The target is the divalent-cation tolerance protein CutA from the PVC group.

Target sequence: MGVERSDAASAPASDEALVVLVTAPDLAVADRLAADLVQRRIAACVNLVEGVTSVYRWEGQVQRAAEVLMVVKTVRARLRELEAFLGAEHPYEVPECVALAPAHVAGPYLGWLRDATRP

Starting minibinder sequence: MTEVERAFEEFEREARRALRGRRRLSDREIRRLDRLFRRTKRALRKAGGGYNPRYRGIMSRLYHLKYALRDLIEIFNNQ

A model of the two together, with the target as the first chain:
Amino acid sequence: MGVERSDAASAPASDEALVVLVTAPDLAVADRLAADLVQRRIAACVNLVEGVTSVYRWEGQVQRAAEVLMVVKTVRARLRELEAFLGAEHPYEVPECVALAPAHVAGPYLGWLRDATRP
Amino acid sequence: MTEVERAFEEFEREARRALRGRRRLSDREIRRLDRLFRRTKRALRKAGGGYNPRYRGIMSRLYHLKYALRDLIEIFNNQ
């Protein structure tokens, strides 16, 4: 199975680690979403980063909003469920949800991450 | 008051009444709270949702109350 097929397995694996960037309007919302995601095993871990200023255009004017950045660690197999969760529970109509594939994840941590995101 | 403010005020009043009771909520009470929540969400969506700076505070408070109500229901209705 292993090495002889590495090139042929270029399609993303379902257990591939993903880092997903999500913003929330304040810490109380971010904390609640993070706790729910971890409790449901949709995320292995979520880092919450305060001190974020989002700059965006609204009705022709540049706006600034203090937000909290959520750094969600999960696997590809849970991404659809993460998106459904955010659609149901996130205050924003179109919440920021940007998935990044890491170039590398240390083996023991990857193993833990996969175990933590099993249903 | 705007449609968002009117809808949120009604929801907030009913949500806080339910939270002060610290008791099991009937199915009718839960359905009413859900209906008022959805009305407020629809009004917010029409007004630009989280992108409209006028209503960001209301949007956050709406969800704080939603989470508190979910906790109340978990404690008193799901035992």
């Amino acid at each position: 199975m292993g090495v002889e097929r590495s090139d042929a397995a270029s399609a993303p694996a379902s257990d591939e680690a993903l880092v997903v960037l999500v913003t929330a309007p304040d810490l109380a919302v971010a904390d609640r979403l993070a706790a729910d995601l971890v409790q449901r095993r949709i995320a292995a871990c979520v880092n919450l980063v305060e001190g974020v200023t989002s700059v965006y255009r609204w009705e022709g004017q540049v706006q600034r909003a203090a937000e909290v950045l959520m750094v969600v660690k999960t696997v590809r197999a849970r991404l659809r469920e993460l998106e459904a969760f955010l659609g149901a529970e996130h205050p924003y109509e179109v919440p920021e949800c940007v998935a990044l594939a890491p170039a590398h994840v240390a083996g023991p941590y990857l193993g833990w991450l996969r175990d933590a995101t099993r249903p | 008051m705007t449609e968002v403010e009117r809808a949120f005020e009604e929801f907030e009043r009913e949500a806080r009444r339910a939270l002060r009771g610290r008791r099991r909520l009937s199915d009718r009470e839960i359905r009413r709270l859900d209906r008022l929540f959805r009305r407020t969400k629809r009004a917010l969506r029409k007004a630009g949702g989280g992108y409209n700076p006028r209503y960001r505070g209301i949007m956050s408070r709406l969800y704080h109350l939603k989470y508190a109500l979910r906790d109340l229901i978990e404690i008193f209705n799901n035992q």

All structures and effects on binding described here are computational predictions, and none has been tested experimentally.

## Mutant 1: G48F/P53S

G48F/P53S is predicted to be deleterious, so the starting design remains the baseline. The binder's Pro53, in helix 3, rests against the target's Trp58 and Gln63, while Gly48 in the preceding loop grazes Trp58. The mutant cannot be placed reliably on CutA. Serine may give up the fit of the proline ring, or phenylalanine may crowd the loop.

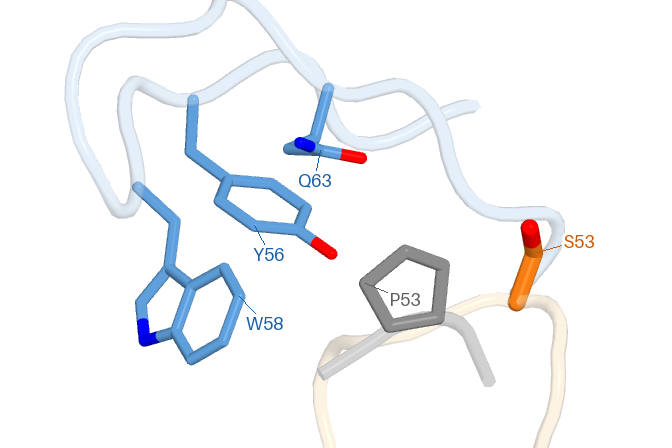
P53S near the target's Tyr56, Trp58 and Gln63, with the old side chain gray, the new one orange and target residues blue. Dashes in these pictures mark polar contacts in a single prediction; only those that persist from model to model count as bonds in the text.

## Mutant 2: Y67H/D71K

Y67H/D71K, in helix 3, has a strongly negative predicted effect. In the baseline, Tyr67 lies against the target's Val29 and Arg32 and hydrogen-bonds to its Glu89 backbone, while Asp71 forms a salt bridge with Arg32. No dependable complex emerges for the mutant. Lysine plausibly turns that attraction into repulsion, and histidine offers less packing surface.

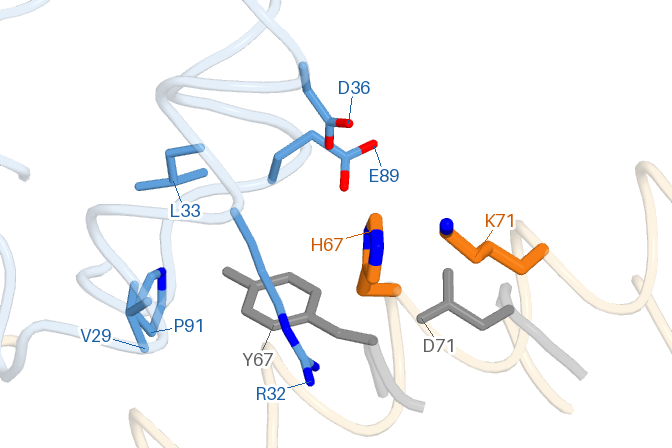
Y67H/D71K beside the target's Val29, Arg32 and Glu89.

## Mutant 3: V4A/Y51K/Y67F

V4A/Y51K/Y67F is predicted to be neutral and is not kept. Binder position 4, in helix 1, makes no lasting contact either way. In the loop, Lys51 retains tyrosine's backbone hydrogen bond to the target's Tyr56 and its packing against Tyr56 and Trp58. Phe67 still meets the target's Val29 and Arg32 but loses the bond to Glu89. The binder's Lys66 and Arg70 also release the target's Ala88 and Glu89, respectively, suggesting these polar links are dispensable here.

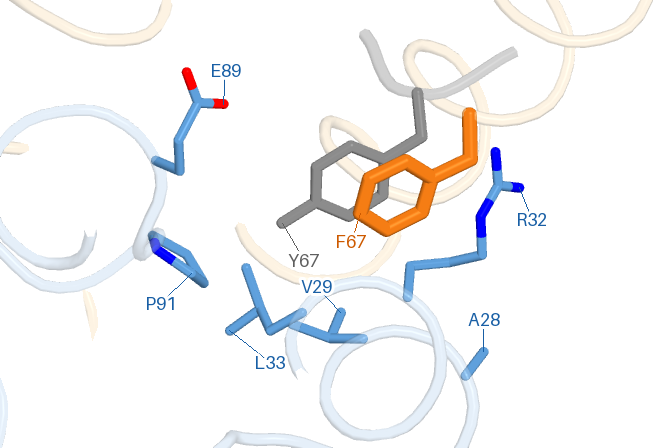
Y67F among the target's Val29, Arg32 and Glu89.

## Mutant 4: Y51K/M59L/K66L

Y51K/M59L/K66L outperforms the baseline in silico by a wide margin, and all three mutations are carried forward. Lys51 keeps the backbone bond to the target's Tyr56 and contact with Trp58. In helix 3, Leu59 sits against the target's Pro91 and Tyr92, as methionine does, while Leu66 gives up lysine's links to the target's Ala88 and Glu89.

Nearby, the binder's Tyr67 loses its hydrogen bond, and its Arg70 loses both a salt bridge to the target's Asp36 and a close approach to the like-charged Arg32. Relief of that repulsion may help, but the contacts do not readily explain so large a gain.

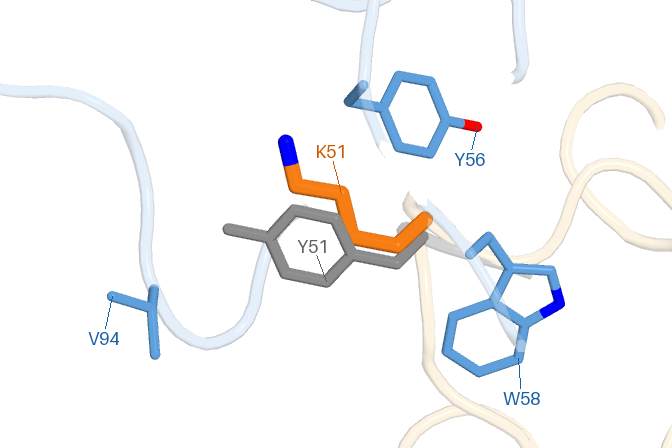
Y51K with the target's Tyr56, Trp58 and Val94.

## Mutant 5: N52G/Y63T/R70P

Against the new baseline, N52G/Y63T/R70P is predicted to be highly deleterious. The binder's loop residue Asn52 normally touches the target's Trp58. In helix 3, Tyr63 covers the target's His90 and Pro91, and Arg70 pairs with its Glu89. The mutant has no credible docked arrangement. Smaller side chains probably sacrifice packing, while proline removes a charge and may distort the helix.

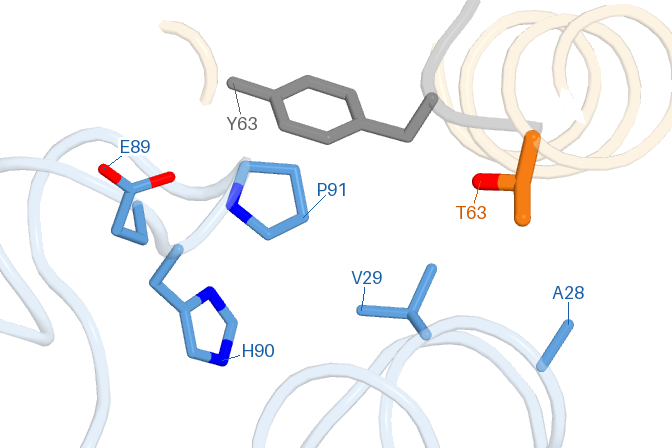
Y63T near the target's His90 and Pro91.

## Mutant 6: P53R/D71S

The predicted effect of P53R/D71S is strongly negative. The binder adopts a different pose, in which Arg53 trades proline's contacts with the target's Trp58 and Gln63 for backbone hydrogen bonds to its Gly87, His90, Pro91 and Tyr92 and contact with Glu93. Ser71 loses the salt bridge to the target's Arg32. New hydrogen bonds apparently do not compensate for abandoning the original fit.

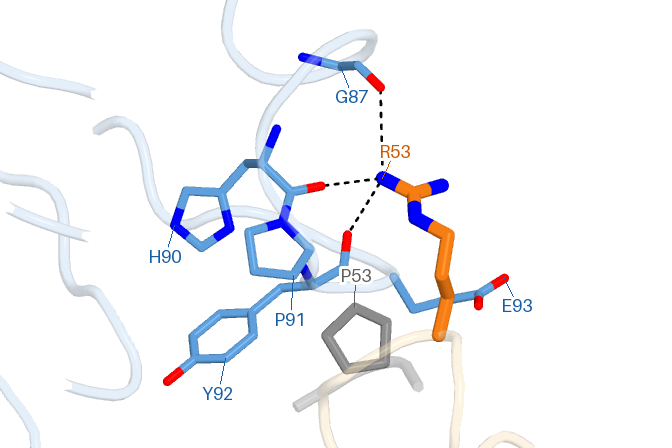
P53R by the target's Gly87 and His90 to Glu93, with the old binder overlaid on the new pose.

## Mutant 7: K41L/A47G/Y67R

K41L/A47G/Y67R underperforms severely in silico. In the baseline's helix 2, Lys41 bonds to the target's Pro91 backbone and pairs with Glu93, and Ala47 brushes the target's Trp58. Leucine cannot make those polar links, and Arg67 would put a positive charge where tyrosine meets the target's Val29 and Arg32. Either could hurt, though the mutant's placement is uncertain.

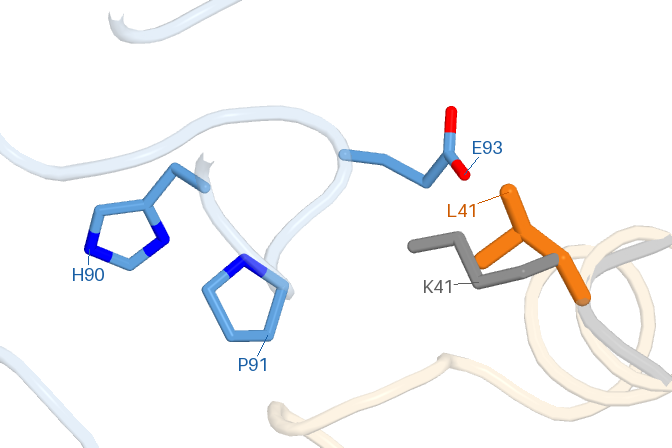
K41L near the target's His90, Pro91 and Glu93, with the mutant overlaid on the earlier pose.

## Mutant 8: K51M/R56K/L59K

K51M/R56K/L59K is predicted to be very deleterious, with no trustworthy pose. The binder's Arg56, in helix 3, lies on the target's Ala65 and hydrogen-bonds to Tyr92 and the Ala66 backbone, a network lysine may be unable to span. Lys59 would bring charge against the target's Pro91 and Tyr92 rings. Met51 seems less suspect, since it could retain the backbone bond to the target's Tyr56.

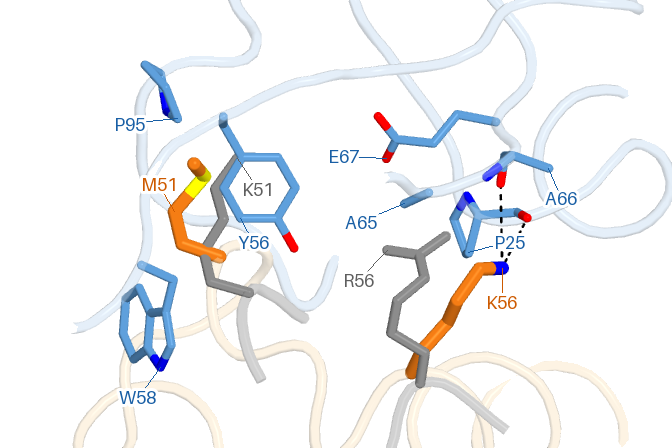
R56K and K51M with the target's Tyr56, Trp58, Ala65 and Ala66.

## Mutant 9: R23E/G50P/Y67F

For R23E/G50P/Y67F, the predicted effect is large and negative. Binder loop position 23 has no persistent contact before or after, and Phe67 preserves packing with the target's Val29 and Arg32. Gly50 skims the target's Tyr56 and Tyr92, whereas Pro50 settles against Tyr92. These contacts leave the decline unexplained. Since Y67F appears in neutral mutant 3, loop strain from proline or an indirect effect of Glu23 seems likelier.

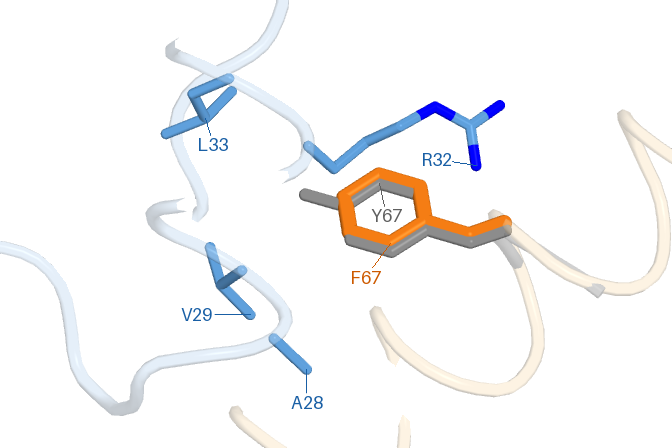
Y67F beside the target's Ala28, Val29, Arg32 and Leu33.

## Mutant 10: P53F/Y63L

In silico, P53F/Y63L greatly underperforms the baseline and yields no reliable complex. Phenylalanine may be too bulky for proline's place against the target's Trp58 and Gln63. Leucine, meanwhile, lacks the flat ring that the binder's Tyr63 presents to the target's His90 and Pro91.

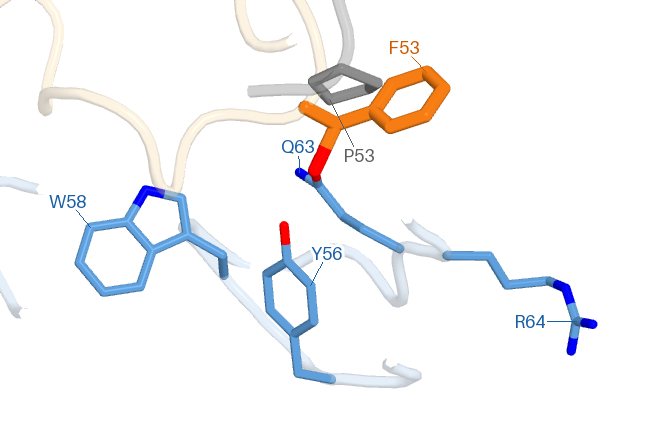
P53F near the target's Trp58 and Gln63.

## Mutant 11: G48I/K51R/Y67D

G48I/K51R/Y67D is predicted to be strongly deleterious, and its binding mode is unresolved. Aspartate might seem a good partner for the target's Arg32, but it removes the ring covering that residue and Val29. In the binder's loop, Ile48 may restrict the backbone near the target's Trp58, while Arg51 could plausibly keep lysine's contacts.

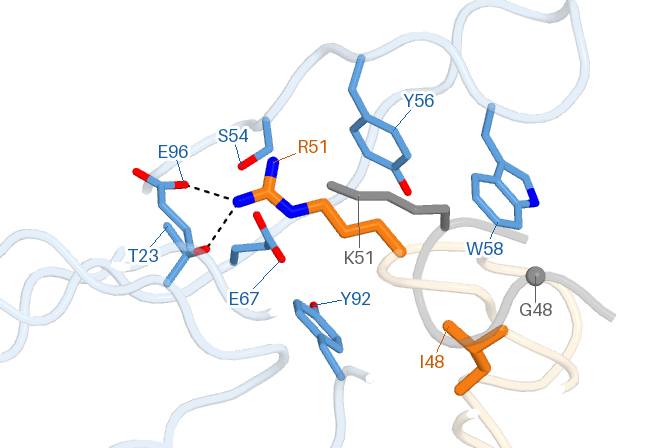
K51R and G48I with target residues including Tyr56, Trp58 and Tyr92.

## Mutant 12: L59F/R70K

L59F/R70K has a sharply negative predicted effect, and no convincing pose is found. Phenylalanine may overfill leucine's site on the target's Pro91 and Tyr92, and lysine may reach the target's Glu89 less well than arginine. Conserving hydrophobicity and charge appears insufficient when shape changes.

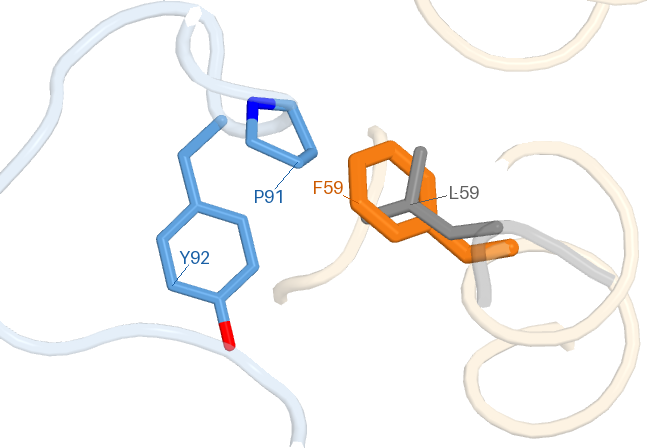
L59F against the target's Pro91 and Tyr92.

## Mutant 13: R45P/A47L/Y63F

R45P/A47L/Y63F underperforms heavily in silico, leaving the binder's position uncertain. Proline removes Arg45's salt bridge to the target's Glu93 and probably disrupts helix 2. Leu47 adds bulk near the target's Trp58, and Phe63 drops a hydroxyl near its His90 and Pro91, but neither can be judged separately.

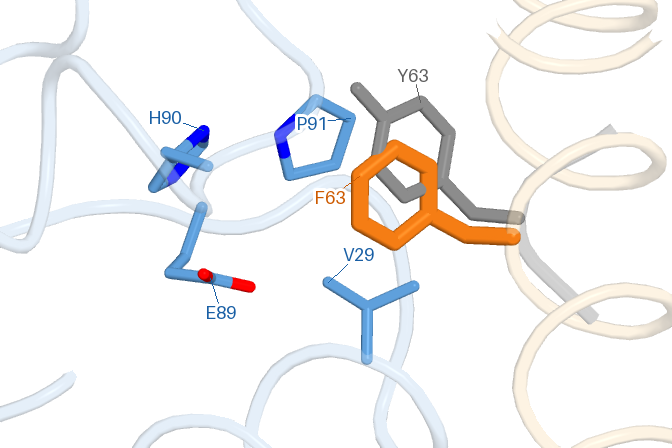
Y63F near the target's Glu89, His90 and Pro91.

## Mutant 14: R45W/L59M/S60I

R45W/L59M/S60I is predicted to be beneficial and becomes the baseline. Trp45 stays against the target's Glu93 without the salt bridge. Met59 keeps the target's Pro91 and Tyr92 and also reaches Pro25, while its helix 3 neighbor Ile60 exchanges serine's hydrogen bond to the target's Asp26 for contact with Pro25.

The binder's Arg56 now also touches Pro25 and bonds to its backbone, although Lys41 loses its bond to the target's Pro91. Better burial of Pro25 plausibly outweighs the polar losses, but no single mutation can be credited.

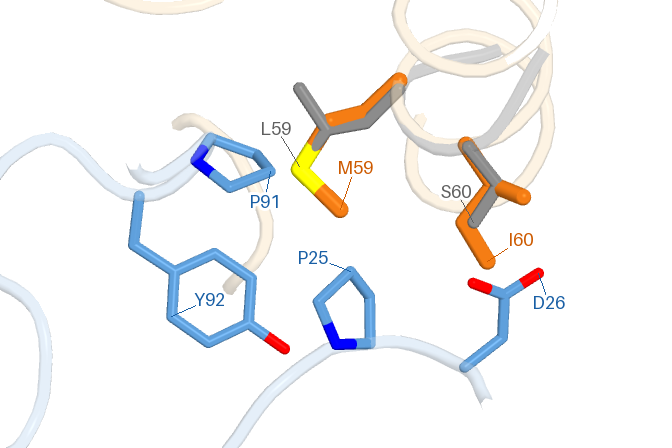
L59M/S60I with the target's Pro25, Asp26, Pro91 and Tyr92.

## Mutant 15: N52Y/R56L/R70M

The predicted effect of N52Y/R56L/R70M is very negative, with no well-defined complex. Leucine cannot reproduce Arg56's hydrogen bonds to the target's Pro25, Ala66 and Tyr92, and methionine cannot replace Arg70's salt bridge to its Glu89. Tyr52 may also crowd the target's Trp58, which the smaller asparagine touches.

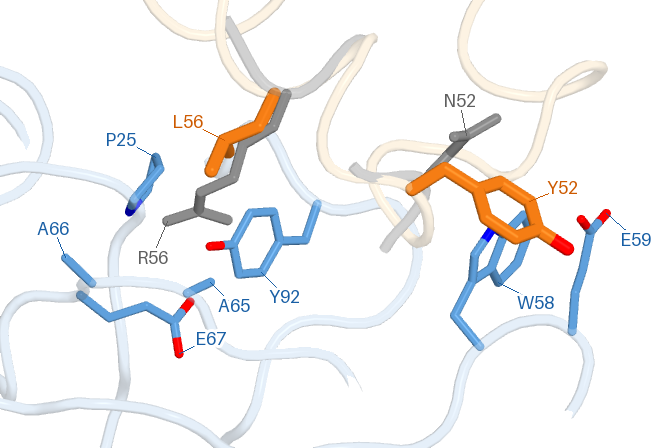
R56L and N52Y near the target's Pro25, Trp58, Ala66 and Tyr92, with the mutant overlaid on the earlier pose.

## Mutant 16: R56A/M59Q/Y63M

R56A/M59Q/Y63M is predicted to be severely deleterious. Ala56 loses arginine's whole network, Gln59 retains only the target's Pro25, and Met63 touches its Val29 as well as Pro91. The binder shifts: Lys41 and Trp45 gain contacts, but Lys51 and Asn52 leave the target strand carrying Tyr56 and Trp58. This suggests that helix 3 helps hold the loop in register.

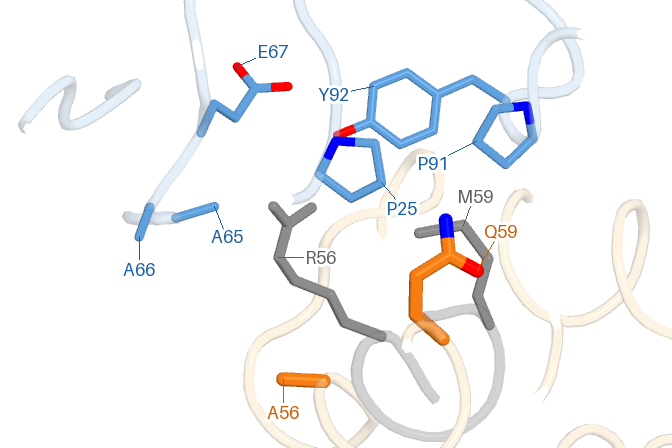
R56A/M59Q among the target's Pro25, Ala65, Ala66, Pro91 and Tyr92.

## Mutant 17: K41R/K51Y

K41R/K51Y outperforms the baseline in silico, and both mutations are kept. Arg41 only brushes the target's Ala88, replacing a lysine that by now has no stable contact. Tyr51 preserves the backbone bond to the target's Tyr56 and packing with Tyr56 and Trp58, and adds a hydrogen bond to its Val94 backbone. That bond, presumably through the hydroxyl, is the likelier source of the gain, though it is not tested alone.

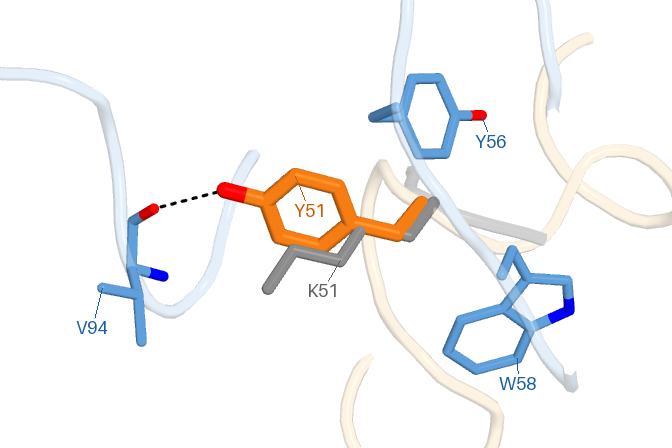
K51Y beside the target's Tyr56, Trp58 and Val94.

## Mutant 18: R41W/I60A

R41W/I60A has a large negative predicted effect. Trp41 finds no lasting partner, and Ala60 leaves the target's Pro25, merely skimming Asp26. The binder's Trp45 also loses its links to the target's Pro91 and Tyr92, and Arg56 its bond to the Pro25 backbone. Isoleucine's bulk may support this surrounding network, although Trp41 could also disturb it.

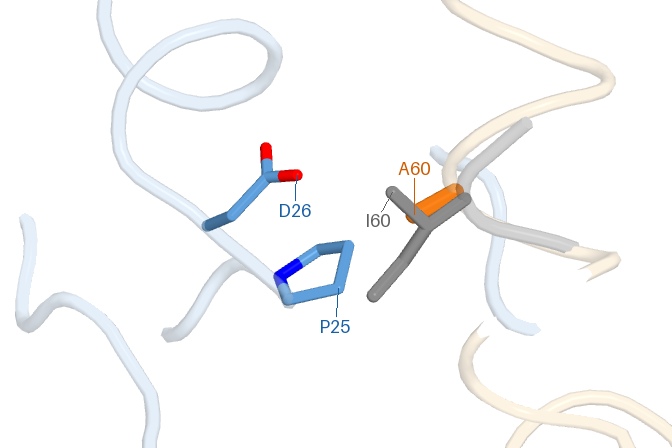
I60A next to the target's Pro25 and Asp26.

## Mutant 19: W45R/Y51F

W45R/Y51F is predicted to be deleterious. Arg45 still touches the target's Glu93 but lacks tryptophan's packing against Tyr92 and hydrogen bond to the Pro91 backbone. Phe51 keeps its contacts with the target's Tyr56 and Trp58 but loses the bond to Val94. Aromatic side chains that also donate hydrogen bonds seem to suit these sites, though their contributions cannot be separated.

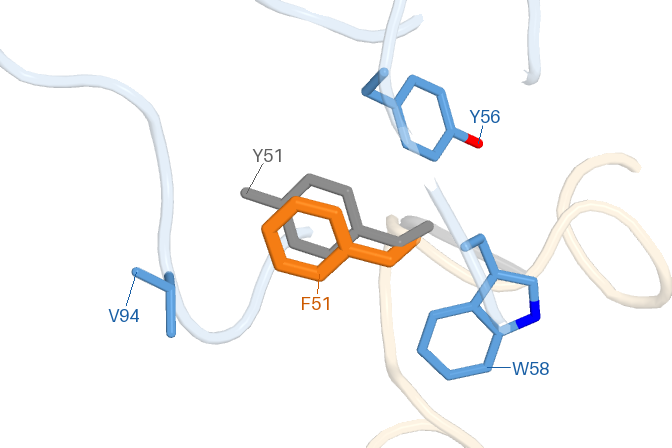
Y51F with the target's Tyr56, Trp58 and Val94.

## The best design and what CutA favors

Mutant 17 is the best design overall and far outperforms the start in silico, with a confidently modeled interface. Its net mutations are K41R/R45W/S60I/K66L, because positions 51 and 59 return to their starting residues.

Final sequence: MTEVERAFEEFEREARRALRGRRRLSDREIRRLDRLFRRTRRALWKAGGGYNPRYRGIMIRLYHLLYALRDLIEIFNNQ

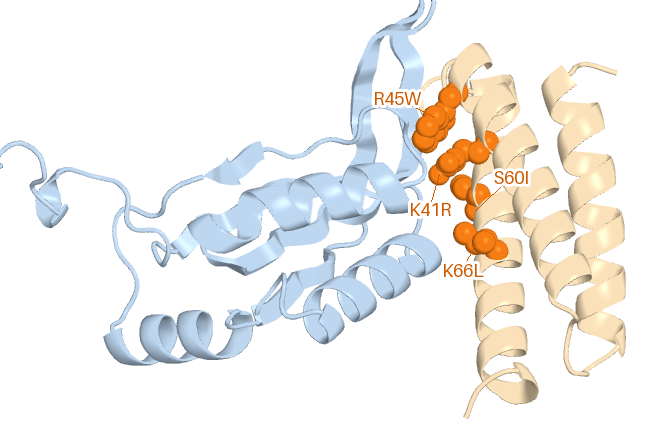
The final complex, with the target pale blue, the binder pale orange and side chains that differ from the start as orange spheres.

The predictions favor a binder that closely surrounds the target's Pro25, Pro91 and Tyr92. That means arginine at binder position 56 for hydrogen bonding, methionine or leucine at 59, a substantial hydrophobic residue such as isoleucine at 60, tyrosine at 63 and tryptophan at 45.

On one flank, they favor Tyr51, Asn52 and Pro53 around the target's Trp58, with lysine a workable alternative at 51. On the other, they favor an aromatic ring at 67 over the target's Val29 and Arg32, with the binder's Arg70 and Asp71 paired to the target's Glu89 and Arg32, respectively. The binder's His64 bonds to the target's Asp26 but is never varied, and position 66 needs no salt bridge.

Because mutations come in groups, the cautions are inferences. The predictions disfavor new prolines in the contacting helices or loop, bulky replacements for Gly48 or Pro53, polar residues at 59, positive charges facing the target's Arg32, and shrinking the central side chains at 56, 60 and 63.